# Fitting a helical minibinder to a PD(D/E)XK endonuclease domain

This site posed a problem of mixed chemistry: a binder had to cover exposed leucines and alanines while accommodating the arginines, serines and backbone groups around them. The target was a PD(D/E)XK endonuclease domain-containing protein from Alphaproteobacteria.

Target sequence: MLTKLSSLQSGTLGELLAVARLNSLGHAAYISPEGAPGHDVIVVVAGRSLSIEVKTRQFLNRASEITRWPVDMKTKGDADFFLFIELDLRSLAPTFYLLTNAQARETYKNHVGGGSCIPPQVRQRVAPNDFSALNA

Starting binder, 78 residues: DEEEEEQEKGIREFIDLLLELAKYSQDSPEYDAIFDKAEALAKGIKNPEPKEVMKEIVKARKFFKKQQKKKKKKKKKQ

The binder met the target through its first and third helices. Each step made substitutions in the parent sequence, meaning the best binder up to that point. All structures and outcomes were computed, and none was tested by experiment.

## Step 1: A22F+F63Y

A22F+F63Y was likely a large setback. Phe22, in the first helix, reached target Thr12 and Leu16, which alanine had only grazed. In the third helix, however, Tyr63 lost phenylalanine's seat against target Asn23, Gly26, His27 and Ala28. The bulkier Phe22 may have disturbed the fit.

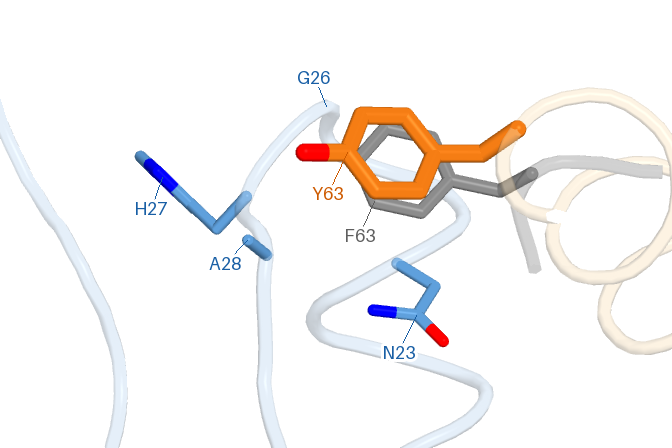
F63Y beside target Asn23, Gly26, His27 and Ala28, with the old side chain gray, the new one orange and target residues blue. The close-ups each come from a single predicted structure, whose polar contacts are dashed; the text counts only contacts that most of the models share.

## Step 2: E4L+R12Y

Carrying E4L+R12Y, the binder probably bound about as well as its parent. Tyr12 kept arginine's contact with target Leu2 and hydrogen-bonded to the Met1 and Thr3 backbone. Leu4 found no steady partner, and binder Glu8 lost its salt bridge to target Arg90, perhaps offsetting any gain.

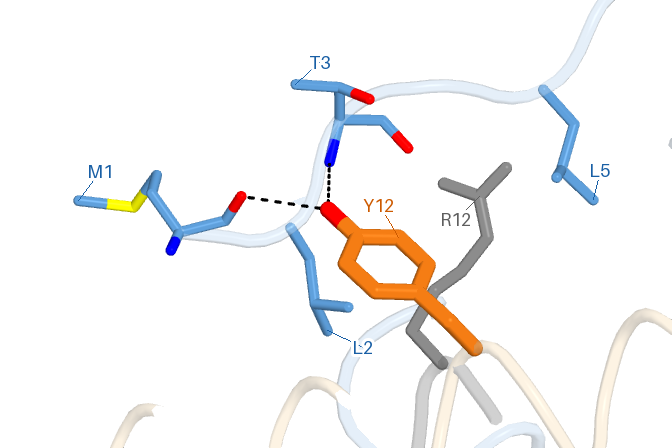
R12Y near target Met1, Leu2 and Thr3.

## Step 3: E8D+L18T+L19M

The predicted effect of E8D+L18T+L19M was to weaken binding greatly. The shorter Asp8 lacked the salt bridge to target Arg90, Thr18 nearly let go of target Leu13, and Met19 kept target Gln9 and Leu13 but lost Thr12. Thinner packing along the first helix plausibly contributed.

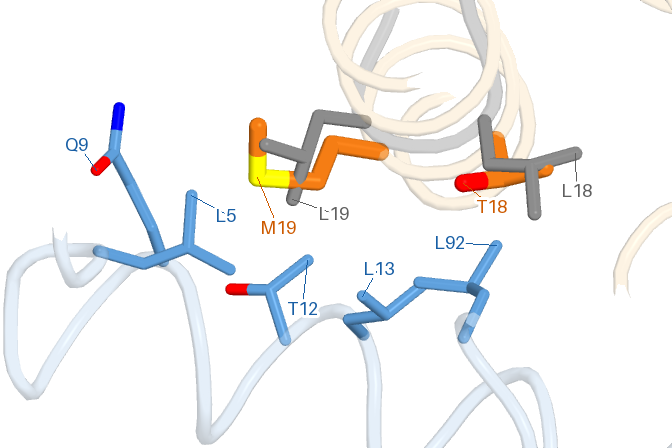
L19M and L18T facing target Gln9, Thr12 and Leu13.

## Step 4: I15K+I57F

Given I15K+I57F, the variant was expected to surpass its parent. Where Ile57 had met only target Leu16, the broader Phe57 also covered Leu17 and Ala20. Lys15 retained isoleucine's contacts with target Leu5 and Leu92, presumably through its hydrocarbon stem. The added coverage suggested an explanation, although neither substitution was tested alone. Both were carried forward.

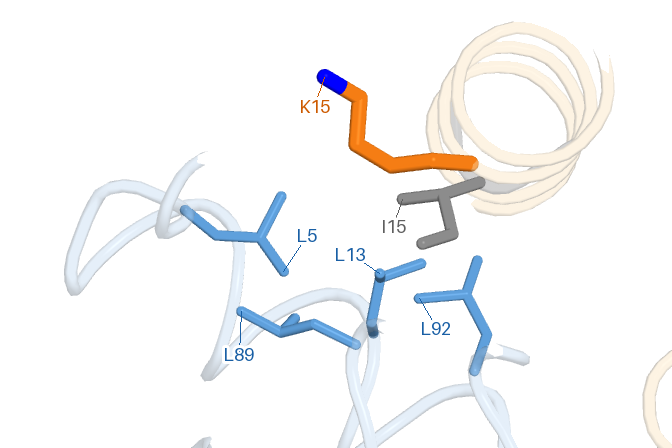
I15K beside target Leu5 and Leu92.

## Step 5: L18P+L19D+E49R

Under L18P+L19D+E49R, the modelled interaction was strongly disfavoured, and no reliable complex emerged. Arg49 might have suited target Asp88 better than glutamate did. Yet Pro18 probably disrupted the first helix, and Asp19 put a charge where leucine had covered target Gln9, Thr12 and Leu13.

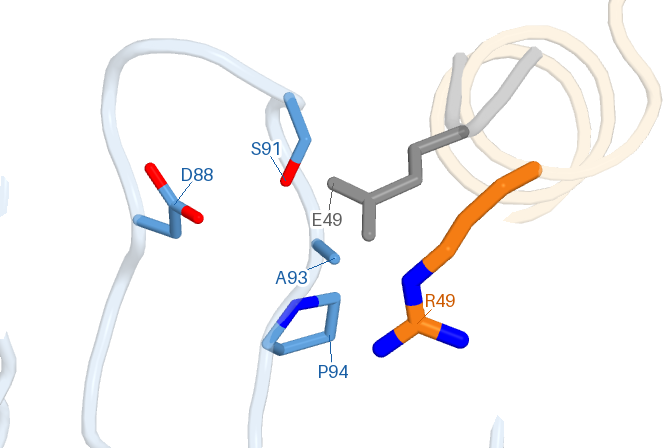
E49R near target Asp88, Ser91 and Ala93.

## Step 6: F14W+L21V

F14W+L21V was likely a severe setback, leaving the binder's placement uncertain. Phe14 had rested on target Leu92, where tryptophan may have been too large. Leu21 had scarcely reached target Leu16, but valine, which favours helices less, could have unsettled the binder itself.

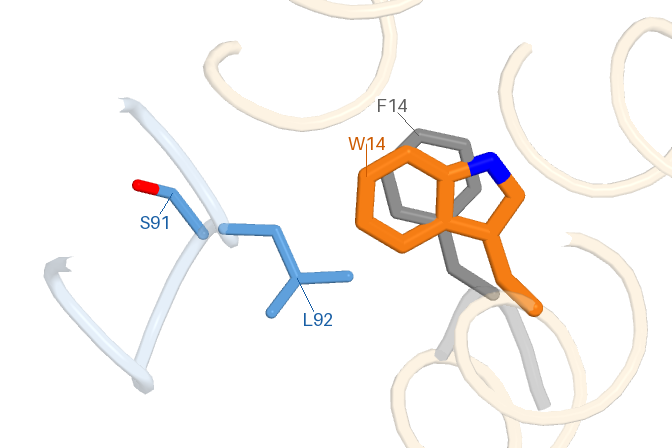
F14W beside target Ser91 and Leu92.

## Step 7: R12A+A60P

With R12A+A60P, the binder was probably far weaker, and no dependable docking was found. Arg12 had only brushed target Met1 and Leu2, whereas Ala60 had fitted against target Ala20 and Asn23. Proline lacks the amide hydrogen a helix needs, making it the likelier cause.

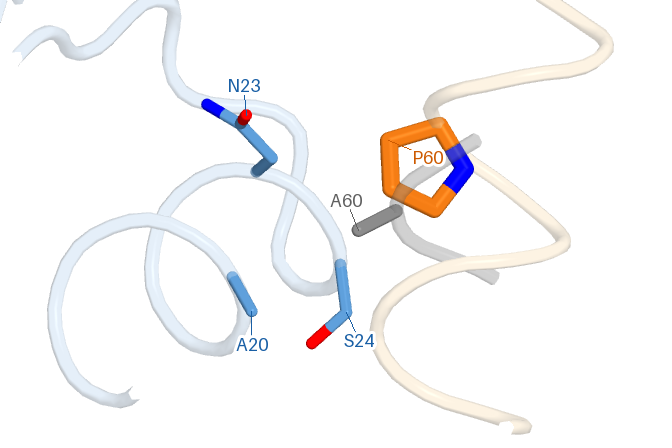
A60P facing target Ala20, Asn23 and Ser24.

## Step 8: I11N+N47Y

I11N+N47Y was predicted to weaken binding sharply. Polar Asn11 gave up isoleucine's packing on target Leu2 and Arg90, while Tyr47, in a binder loop, only skimmed Arg90. Binder Lys15 and Leu18 also lost contact with target Leu5 and Leu92, respectively, suggesting that the nonpolar cluster had loosened.

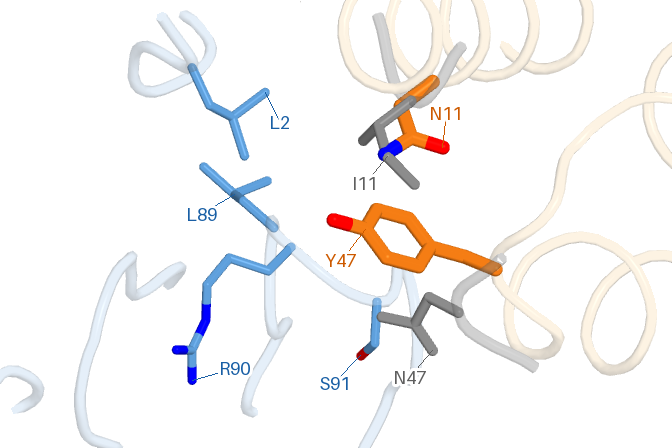
I11N and N47Y near target Leu2, Arg90 and Ser91.

## Step 9: E49L+P50A+E56D

Given E49L+P50A+E56D, the binder was expected to outperform its parent. Leu49 removed a negative charge near target Asp88, although it surrendered a hydrogen bond to Ser91 and made little contact. Ala50 still rested on target Ser91, and Asp56 kept the salt bridge to target Arg21. Reduced repulsion or a better-seated third helix could have helped. All three entered the parent sequence.

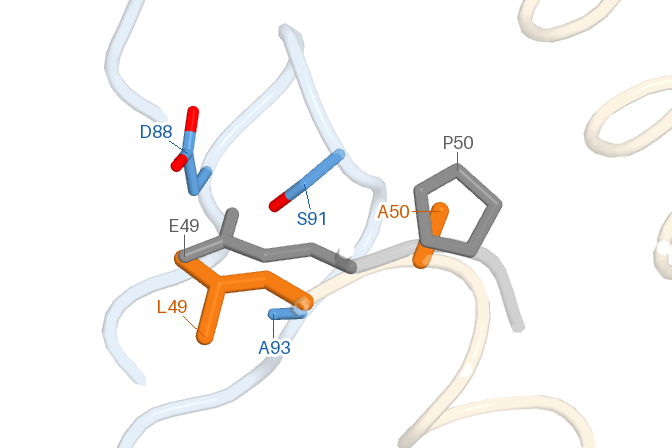
E49L and P50A near target Asp88, Ser91 and Ala93.

## Step 10: R12N+P48K

Under R12N+P48K, the computed interaction was essentially unaffected. Asn12 hydrogen-bonded to target Met1 and Thr3 and packed on Leu2, where arginine had made little contact. Position 48 stayed clear of the target. Such exposed hydrogen bonds may earn little because water offers similar ones.

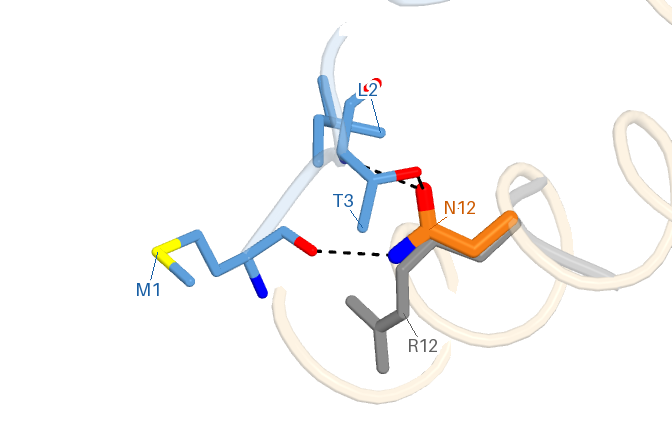
R12N beside target Met1, Leu2 and Thr3.

## Step 11: I11Y+K15R+F63Y

I11Y+K15R+F63Y was likely a major setback. Tyr11 extended from target Leu2 to Leu89, Arg90, Ser91 and Leu92, hydrogen-bonding to the Leu89 backbone. Arg15 preserved lysine's contacts, and Tyr63 preserved phenylalanine's while adding a hydrogen bond to the target's Ala28 backbone. These richer contacts did not explain the result.

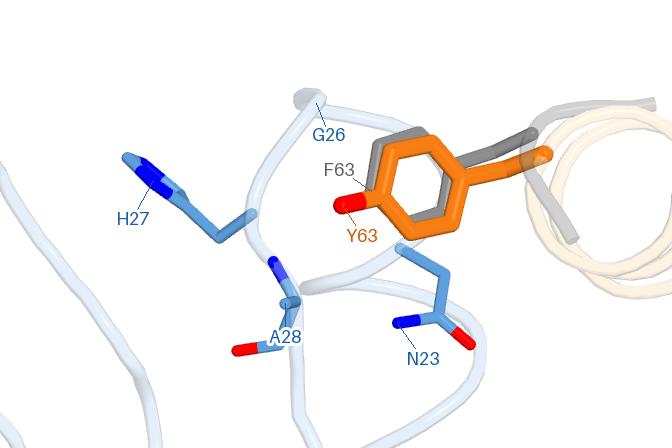
F63Y against target Asn23, Gly26, His27 and Ala28.

## Step 12: E5D+L18W+F63Y

Carrying E5D+L18W+F63Y, the binder was probably much weaker, with no credible bound arrangement. Glu5 had made no steady target contact, and Tyr63 had been accommodated in the previous step. Suspicion therefore fell on Trp18, perhaps too bulky for leucine's place against target Leu13.

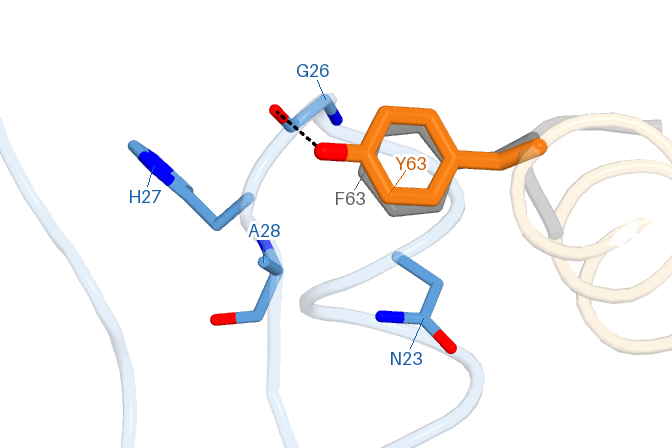
F63Y near target Asn23, Gly26, His27 and Ala28.

## Step 13: E8Q+A50G

The modelled effect of E8Q+A50G was to weaken binding. Gln8 gained a hydrogen bond to the target's Met1 backbone, but Gly50 lacked the methyl group that had rested on target Ser91. Glycine's flexibility may also have frayed the start of the third helix.

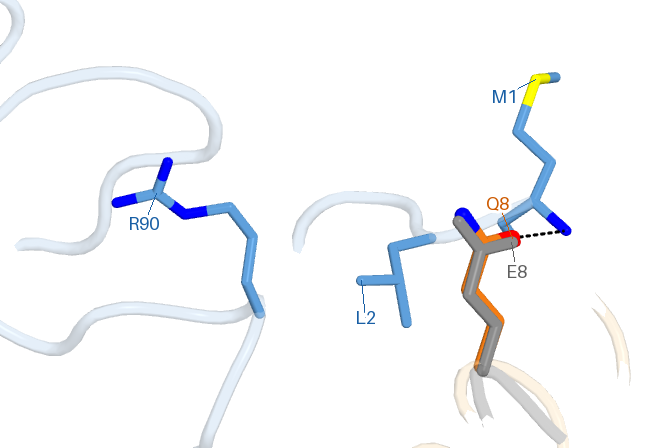
E8Q near target Met1, Leu2 and Arg90.

## Step 14: K15R+L49E+F63Y

Given K15R+L49E+F63Y, the variant was expected roughly to equal its parent. Arg15 and Tyr63 behaved as in step 11, which implicated Tyr11 in that earlier loss. Glu49 restored both the hydrogen bond to target Ser91 and the like charge near Asp88, so relief of that repulsion was a doubtful sole explanation for step 9.

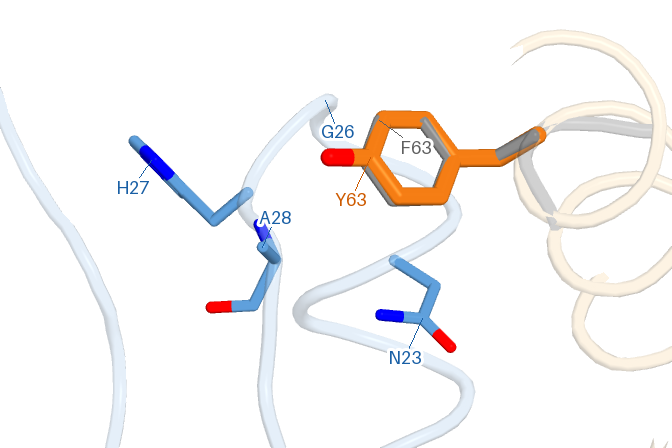
F63Y alongside target Asn23, Gly26, His27 and Ala28.

## Step 15: N47D+L49I+F63V

Under N47D+L49I+F63V, the predicted interaction was heavily disfavoured. Asp47 remained marginal, and Ile49 gained packing on target Ser91 and Ala93. Val63, however, only grazed target Asn23 and left Gly26, His27 and Ala28 uncovered. This shallow patch seemed to need the reach of an aromatic ring.

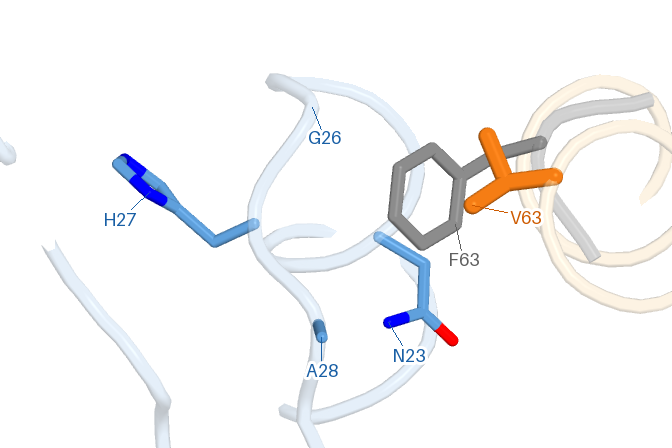
F63V facing target Asn23, Gly26, His27 and Ala28.

## Step 16: V53K+K59H

V53K+K59H was likely a large setback, yielding no trustworthy complex. Val53 had packed on target Ala93, and Lys59 on target Ser24. Lys53 probably forced a long, charged chain into a largely nonpolar space near target Arg21, though His59 could have contributed.

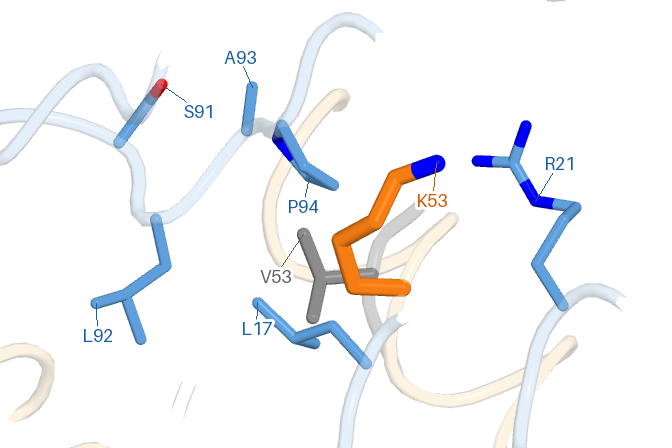
V53K near target Leu17, Arg21, Leu92 and Ala93.

## Step 17: V53D+F57R

Bearing V53D+F57R, the binder was probably far weaker, and its position was unresolved. Charges replaced the nonpolar side chains covering target Ala93, Leu16, Leu17 and Ala20. Stripping water from charged groups is costly, and these residues offered little in return.

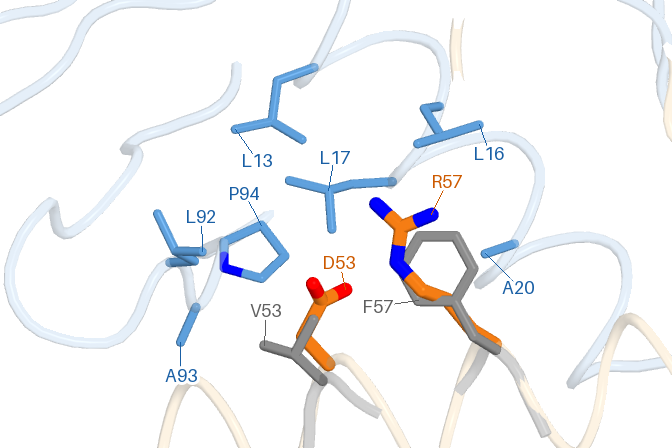
V53D and F57R, laid onto the earlier design's pose, near target Leu16, Leu17, Ala20 and Ala93.

## Step 18: R12Q+A22I+D56Q

R12Q+A22I+D56Q was predicted to weaken binding severely, and the binder shifted on the target. Gln12 made no lasting contact, Ile22 met target Ile31 instead of Leu16, and neutral Gln56 traded the salt bridge with target Arg21 for contact with Leu17. Lost charge pairing or crowding at position 22 could have driven the move.

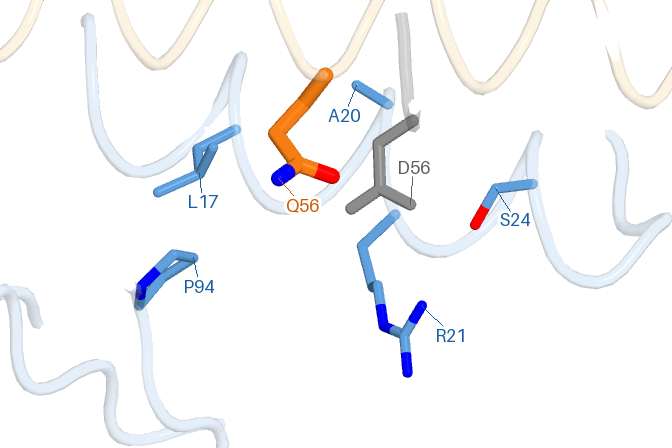
D56Q near target Leu17, Arg21 and Ser24.

## Step 19: R12K+L19F+D56E

Given R12K+L19F+D56E, the variant was expected to fall far short of its parent, and no convincing complex formed. Position 12 had tolerated varied side chains, and Glu56 had previously paired with target Arg21. That pointed to Phe19, whose rigid ring may not have fitted leucine's place against target Gln9 and Thr12.

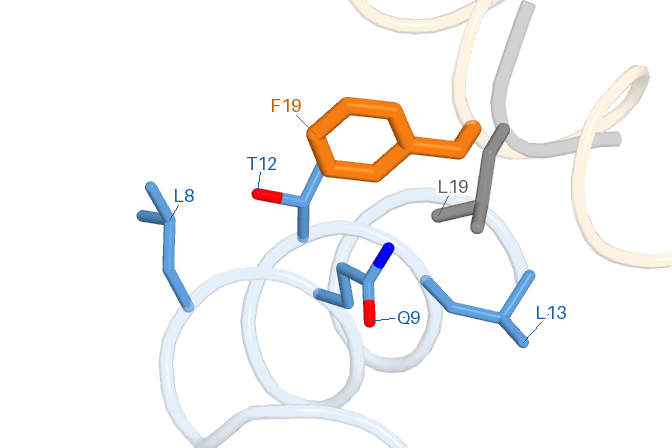
L19F facing target Gln9, Thr12 and Leu13.

## The resulting binder

The best design came from step 9 and carried I15K+E49L+P50A+E56D+I57F. It was predicted to bind far better than the starting design, with a confidently modelled interface.

Final sequence: DEEEEEQEKGIREFKDLLLELAKYSQDSPEYDAIFDKAEALAKGIKNPLAKEVMKDFVKARKFFKKQQKKKKKKKKKQ

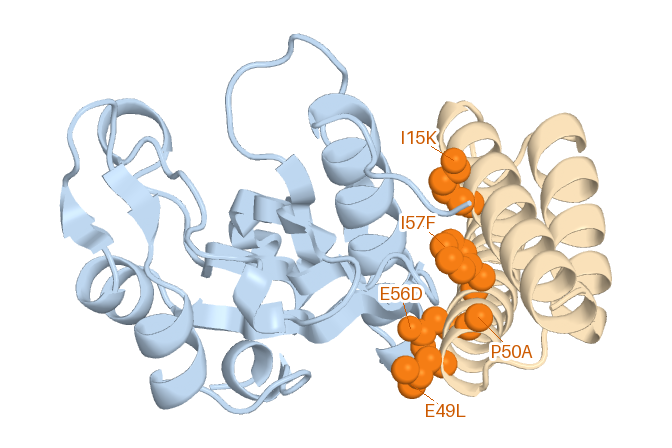
The whole final complex, with the target pale blue, the binder pale orange and side chains that differ from the start as orange spheres.

## What this target wants

The predictions favoured closely fitted nonpolar packing from both helices. In the first, binder Ile11 covered target Leu2, Phe14 met Leu92, and Leu18 and Leu19 lay against Leu13, Gln9 and Thr12. Binder position 15 accepted a long lysine or arginine across target Leu5 and Leu92, and the small Ala22 sat against target Leu16.

In the third helix, they favoured Phe57 over target Leu16, Leu17 and Ala20, and an aromatic residue at position 63 against target Asn23 and the Gly26 to Ala28 loop. An acid at binder position 56 paired with target Arg21, Lys59 leaned on target Ser24, and the compact Ala50, Val53 and Ala60 completed the fit.

Because substitutions came in groups, the cautions remained inferences. The predictions argued against proline within these helices, glycine at binder position 50, charge at 53 or 57, and extra bulk or polarity at 11, 14, 18, 19 or 22. Added hydrogen bonds at the rim brought no evident gain, so well-fitted nonpolar coverage appeared to deserve priority.